# Shaping a nanobody against a lumazine-binding protein

This site on the Sphingobacterium lumazine-binding protein mixes aromatic rings with amides and charged groups. A binder has to cover the greasy surfaces without stranding their polar neighbours away from water or a hydrogen-bond partner. All structures and outcomes here are a model's predictions, plausible but untested by experiment.

Target: MILNTYLEAVTVGSIDLNKFLFADDFQYSNVNNNDRAGKKEYIKFLKANKGNKYDCRSSYEILSQDGKVCVAKATMAFDNFTRVDYITLNQGKDGWKVSKVETTYP

Starting nanobody: QVQLVESGGGLVQAGDSLRLSCAASGLTIGLYDMGWFRQAPGREREFVASILAFGHITYGTDSVKGRFAISRDNAKNTMYLQMNSLKPEDTAVYYCAAGAGSSRASSWRYWGQGTQVTVSS

Numbering is sequential along each chain, with no antibody scheme. Each mutant carries swaps in the template, the best binder so far.

## Tyr32Arg and Leu52Glu

Q: In CDR1, Tyr32 touches target Ala48 and Asn49, hydrogen-bonding to the Ala48 backbone. In CDR2, Leu52 rests on target Phe81 and Tyr105. What do Tyr32Arg and Leu52Glu do?

A: The pair is predicted to be strongly deleterious, with no reliable binding arrangement. Charges probably suit these largely nonpolar contacts poorly.

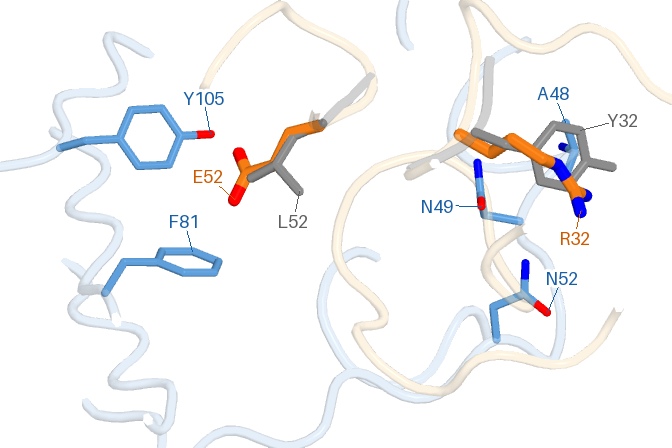
Tyr32Arg and Leu52Glu overlaid on the template's pose near target Ala48 and Phe81, with old side chains gray, new ones orange and target residues blue. Each close-up shows one of several predicted models, with close polar atoms joined by dashes; only those that persist from model to model count as bonds in the text.

## Leu31Tyr and Gly55Asn

Q: CDR1's Leu31 lies against target helix residues Lys44, Phe45 and Ala48, while CDR2's Gly55 grazes target Asn33 and Asp35. How do Leu31Tyr and Gly55Asn fare?

A: This mutant is predicted to be beneficial and becomes the template. Tyr31 keeps the helix contacts, and Asn55 hydrogen-bonds to target Asp35 and, through its backbone, target Asn33, plausibly securing CDR2.

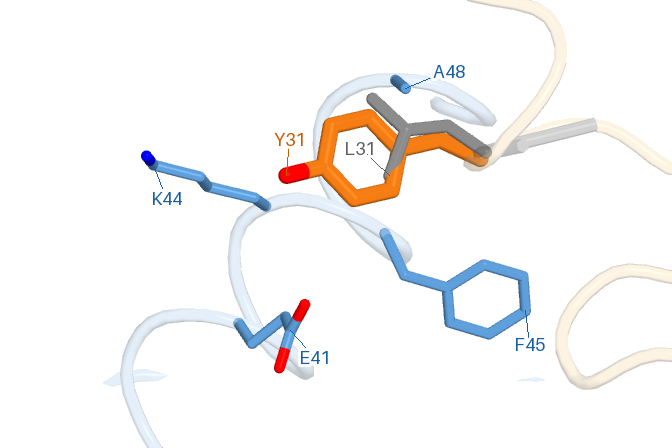
Leu31Tyr beside target Glu41, Lys44, Phe45 and Ala48.

## Asp33Arg and Ser102Arg

Q: CDR1's Asp33 hydrogen-bonds to target Tyr54, and CDR3's Ser102 skims target Asp55 and Phe78 through Asn80. What follows from Asp33Arg with Ser102Arg?

A: A strongly deleterious effect is predicted, and the binder cannot be placed confidently. One or both arginines may be too long to fit.

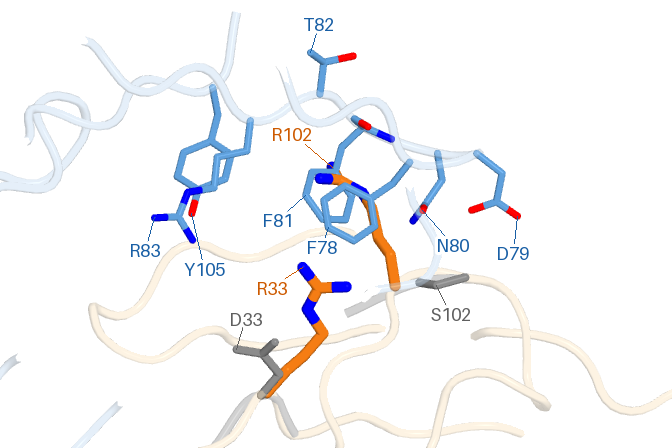
Ser102Arg and Asp33Arg overlaid on the template's pose, with target Phe78, Asp79 and Asn80.

## Leu52Phe and His56Met

Q: In CDR2, Leu52 and His56 share target Tyr105, and Leu52 also meets target Phe81. What about Leu52Phe with His56Met?

A: Together they are predicted to be strongly deleterious. No dependable pose emerges, suggesting that this patch needs a particular shape as well as hydrophobicity.

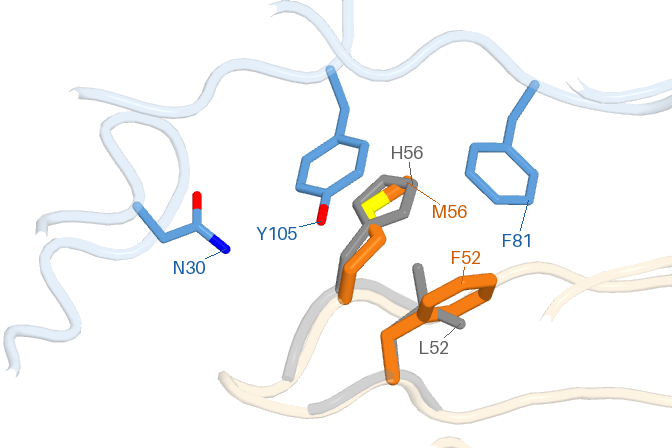
Leu52Phe and His56Met near target Asn30, Phe81 and Tyr105.

## Ser102Tyr

Q: Ser102 only brushes the target loops around Asp55 and Phe78. What does Ser102Tyr do?

A: It is predicted to be deleterious. The ring reaches target Tyr54, Asp55 and Phe78, but binder Ser103 loses hydrogen bonds to target Asp79 and Asn80. The added bulk seems to displace a useful neighbour.

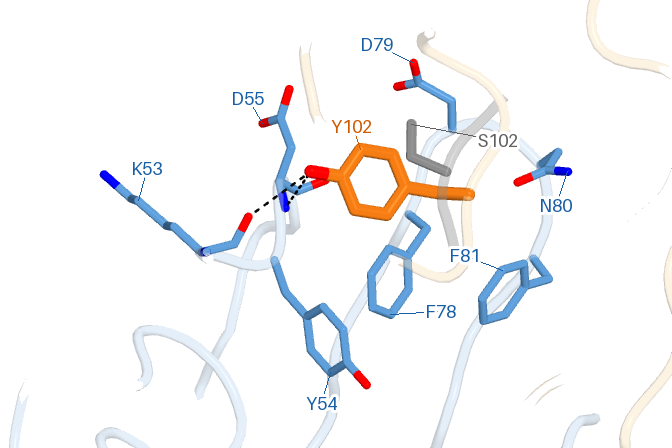
Ser102Tyr among target Tyr54, Asp55, Phe78 and Asp79.

## Arg109Tyr

Q: CDR3's Arg109 hydrogen-bonds to the target's Asn52 and Lys50 backbone. How does Arg109Tyr fare?

A: This single swap is predicted to be strongly deleterious, leaving the pose uncertain. Tyrosine may lack the reach or positive charge that suits this loop.

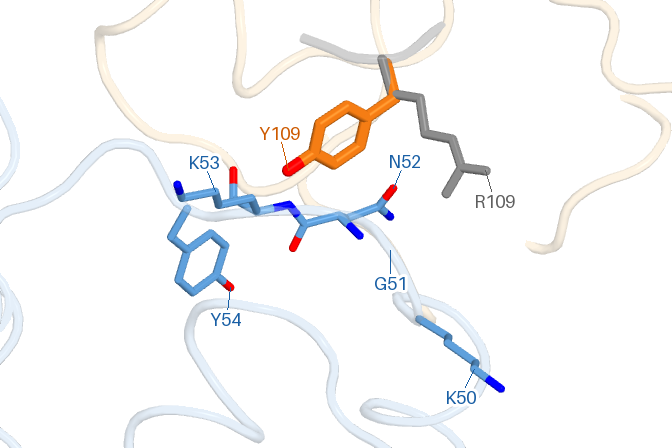
Arg109Tyr overlaid on the template's pose near target Lys50 and Asn52.

## Gly99Asp and Gly101Lys

Q: In CDR3, Gly99 lightly touches target Asn52, and Gly101 target Asn80 and Phe81. What happens with Gly99Asp and Gly101Lys?

A: The mutant is predicted to be strongly deleterious. Asp99 bonds to target Asn52 and Lys101 meets target Lys53 and Asp55, but binder Ser103 and Ser107 lose their hydrogen bonds. Replacing the glycines probably reshapes the loop.

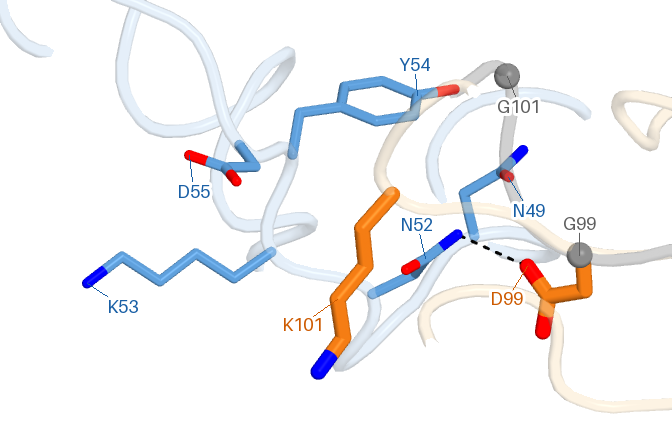
Gly99Asp and Gly101Lys near target Asn52, Lys53 and Asp55, with the template overlaid on the mutant's pose.

## Phe54Tyr and Asn55Glu

Q: CDR2's Phe54 nestles among target Tyr28, Ala37, Tyr42 and Phe45, while Asn55 bonds to target Asn33 and Asp35. What do Phe54Tyr and Asn55Glu bring?

A: They are predicted to be strongly deleterious, with no convincing complex. Glutamate may repel target Asp35, and the added hydroxyl may be hard to bury.

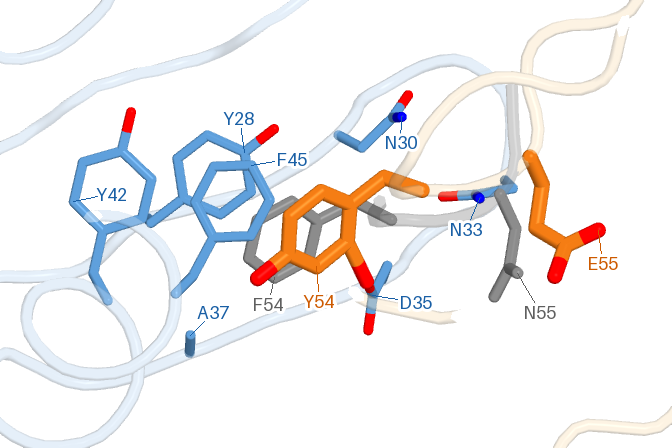
Phe54Tyr and Asn55Glu near target Tyr28, Asp35, Tyr42 and Phe45.

## Asp33Asn

Q: Binder Asp33 hydrogen-bonds to target Tyr54. What does Asp33Asn change?

A: The swap is predicted to be beneficial and joins the template. The asparagine now packs against target Tyr54. A neutral amide probably costs less to bury beside this ring than a charged group does.

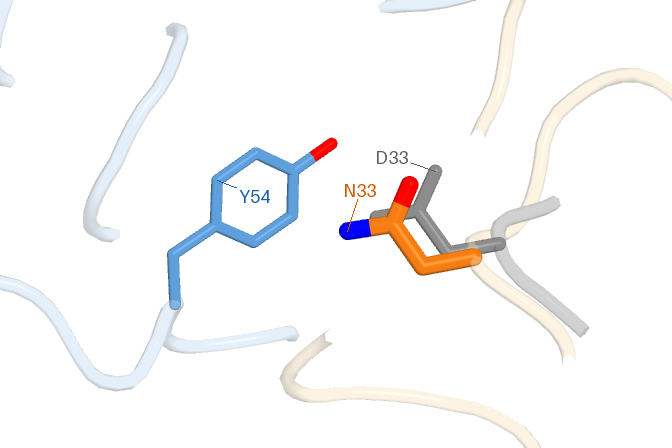
Asp33Asn beside target Tyr54.

## Gly99Trp and Ala100Arg

Q: Gly99 now bonds through its backbone to target Asn52, and Ala100 grazes the same loop. How do Gly99Trp and Ala100Arg fare?

A: The combination is predicted to be deleterious. Trp99 covers target Asn52 and Arg100 meets target Lys53 and Tyr54, but binder Tyr32, Ser102 and Arg109 each lose a contact, perhaps through crowding.

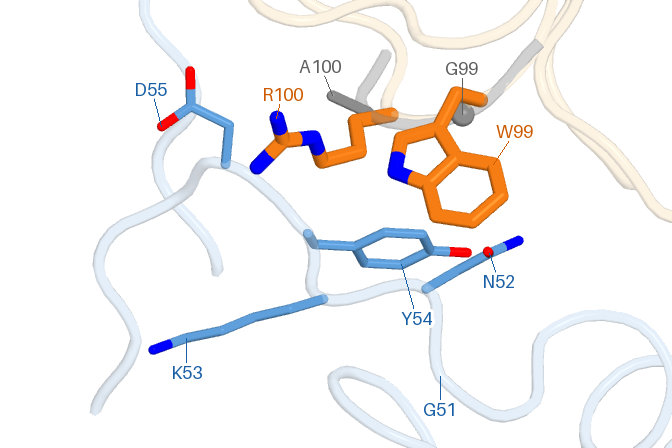
Gly99Trp and Ala100Arg along target Asn52, Lys53 and Tyr54.

## Ala100Pro and Ser103Pro

Q: Ala100 makes little contact, whereas Ser103 hydrogen-bonds to target Asp79 through both backbone and side chain. What of Ala100Pro with Ser103Pro?

A: These swaps are predicted to be strongly deleterious. Pro100 touches target Tyr54, and Pro103 rests on target Asp79 and Asn80 without hydrogen bonds. Proline has neither a hydroxyl nor a backbone NH, which may explain the loss.

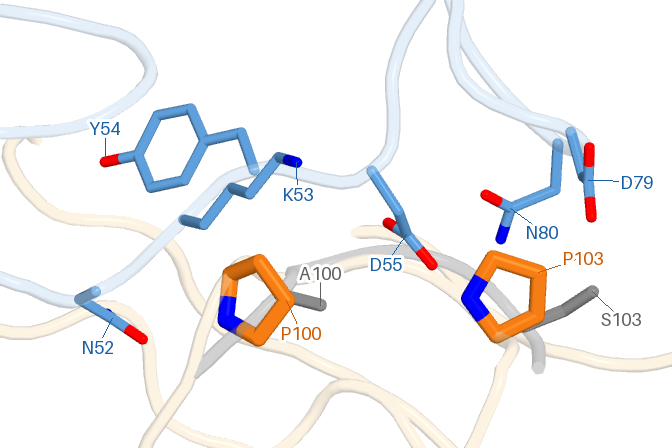
Ala100Pro and Ser103Pro near target Tyr54, Asp79 and Asn80.

## Tyr32Phe and Ala53Pro

Q: Tyr32 bonds to the target's Ala48 backbone and touches its Asn49 and Asn52. CDR2's Ala53 sits on target Phe45. What do Tyr32Phe and Ala53Pro do?

A: Predicted to be beneficial, both are carried forward. Phe32 gives up the hydrogen bond but packs against all three residues, Pro53 stays on target Phe45, and binder Ala100 gains a backbone bond with target Asp55. Proline may stiffen CDR2, though neither swap can be credited alone.

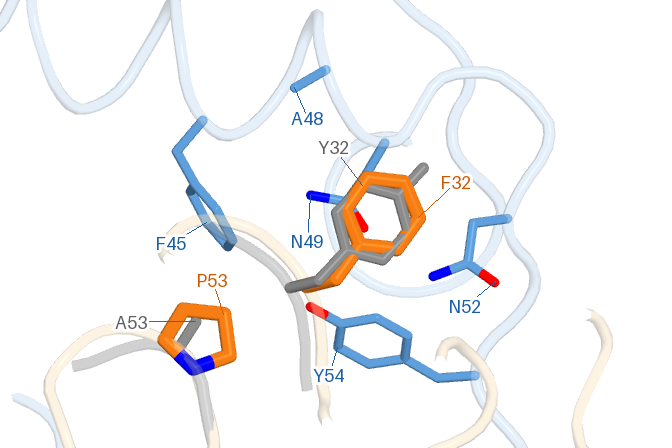
Tyr32Phe and Ala53Pro against target Phe45, Ala48, Asn49 and Asn52.

## Pro53Thr

Q: Pro53 leans on target Phe45. How does Pro53Thr fare?

A: Threonine is predicted to be strongly deleterious, yielding no trustworthy pose. Since alanine and proline both fit, its polar, branched side chain is the likely problem.

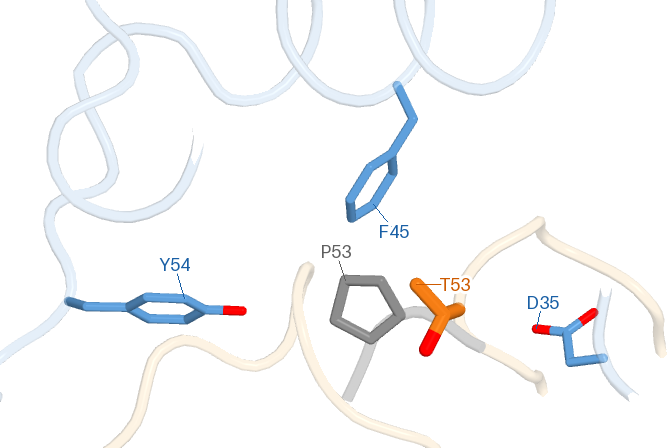
Pro53Thr near target Asp35, Phe45 and Tyr54.

## Asn55Gly

Q: Asn55 hydrogen-bonds to target Asp35. What happens when Asn55Gly restores the starting residue?

A: The reversal is predicted to be deleterious. Glycine scarcely reaches target Asp35, and binder His56 loses target Phe81. This suggests that the asparagine helps in its own right.

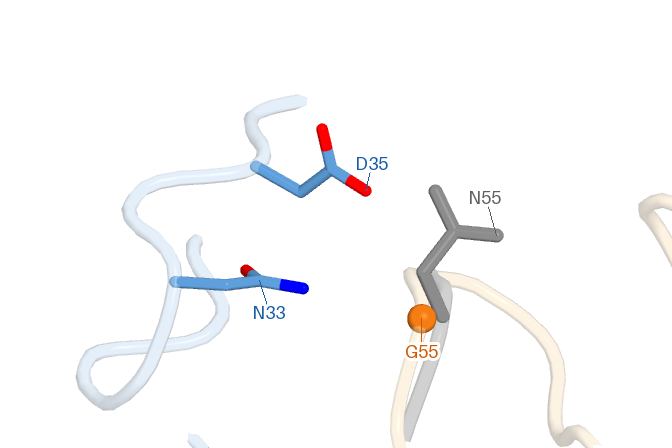
Asn55Gly beside target Asn33 and Asp35.

## Leu52Ile and Arg109Asp

Q: Leu52 still contacts target Phe81 and Tyr105, while Arg109 now has no consistent partner. What about Leu52Ile with Arg109Asp?

A: This mutant is predicted to be strongly deleterious, and its placement is unresolved. Branching nearer the backbone, the charge reversal or both could be responsible.

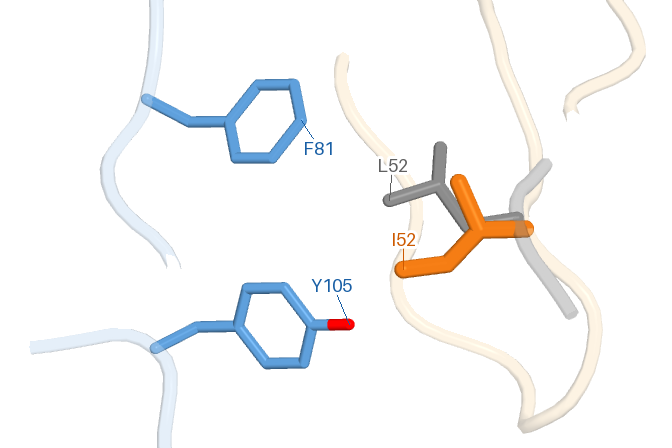
Leu52Ile overlaid on the template's pose beside target Phe81 and Tyr105.

## Phe54Tyr and Gly101Leu

Q: Phe54 sits among target Tyr28, Tyr42 and Phe45, and Gly101 skims target Phe78 and Phe81. What follows from Phe54Tyr with Gly101Leu?

A: The result is predicted to be strongly deleterious. The tyrosine keeps the old contacts and Leu101 reaches target Tyr54, Phe78 and Phe81, but binder Phe32, Asn33 and Ala100 each lose an interaction. Leucine may wedge them away, though the hydroxyl could also contribute.

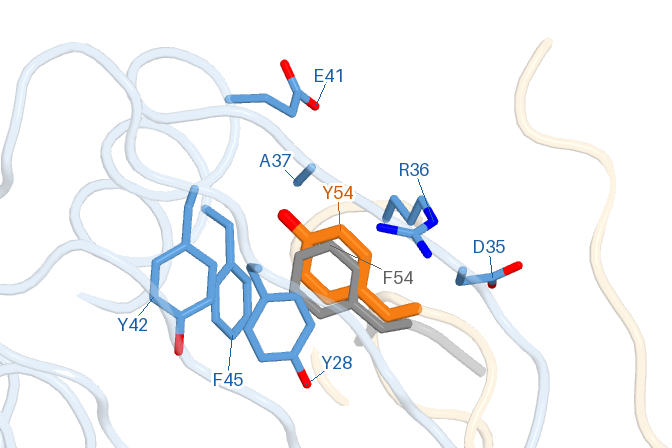
Phe54Tyr among target Tyr28, Asp35, Tyr42 and Phe45.

## Tyr31Phe and Ser103Asp

Q: Tyr31 lies along the target helix, now hydrogen-bonding to its Glu41, and Ser103 bonds to target Asp79. How do Tyr31Phe and Ser103Asp fare?

A: They are predicted to be strongly deleterious. The binder changes pose, with Phe31 on target Val10, Phe45, Asn49 and Tyr54, and Asp103 making no lasting contact. The missing hydroxyl and repulsion from target Asp79 are both plausible causes.

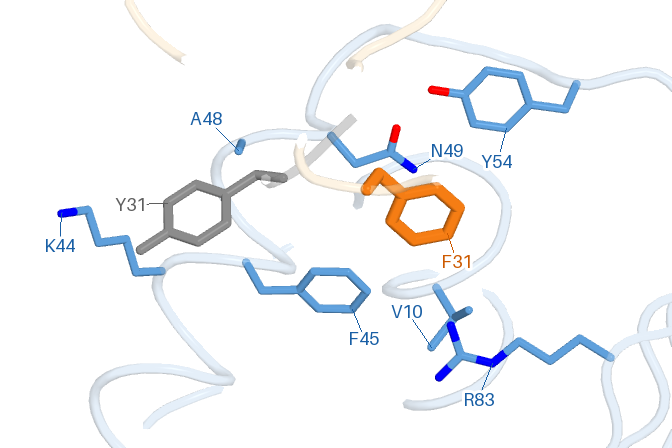
Tyr31Phe near target Val10, Phe45, Asn49 and Tyr54.

## What the target wants

The best design combines Leu31Tyr, Tyr32Phe, Asp33Asn, Ala53Pro and Gly55Asn. It is predicted to be far better than the start, with a confidently modelled interface.

Final nanobody: QVQLVESGGGLVQAGDSLRLSCAASGLTIGYFNMGWFRQAPGREREFVASILPFNHITYGTDSVKGRFAISRDNAKNTMYLQMNSLKPEDTAVYYCAAGAGSSRASSWRYWGQGTQVTVSS

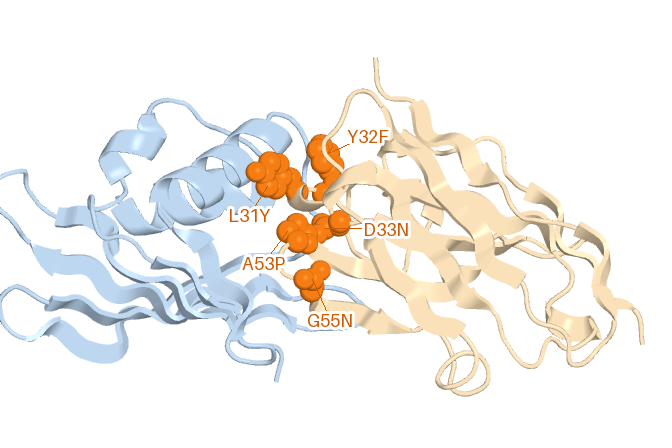
The final complex, with the target pale blue, the binder pale orange and side chains that differ from the start as orange spheres.

The predictions favor aromatic rings at binder positions 31 and 32 along the target helix, and a neutral amide at 33 against target Tyr54. In CDR2, they favor Leu52 and His56 on target Phe81 and Tyr105, a compact nonpolar residue at 53 on target Phe45, Phe54 in the aromatic cluster, and Asn55 bonding to target Asp35.

In CDR3, they favor small residues at 99 through 103, letting the backbone, serines and Arg104 engage target Asp55 and Asp79. Arg109 seems worth keeping, although the final contacts do not explain why. The predictions argue against charges on the hydrophobic patches and against added bulk in CDR3, where new contacts repeatedly come at the expense of existing ones.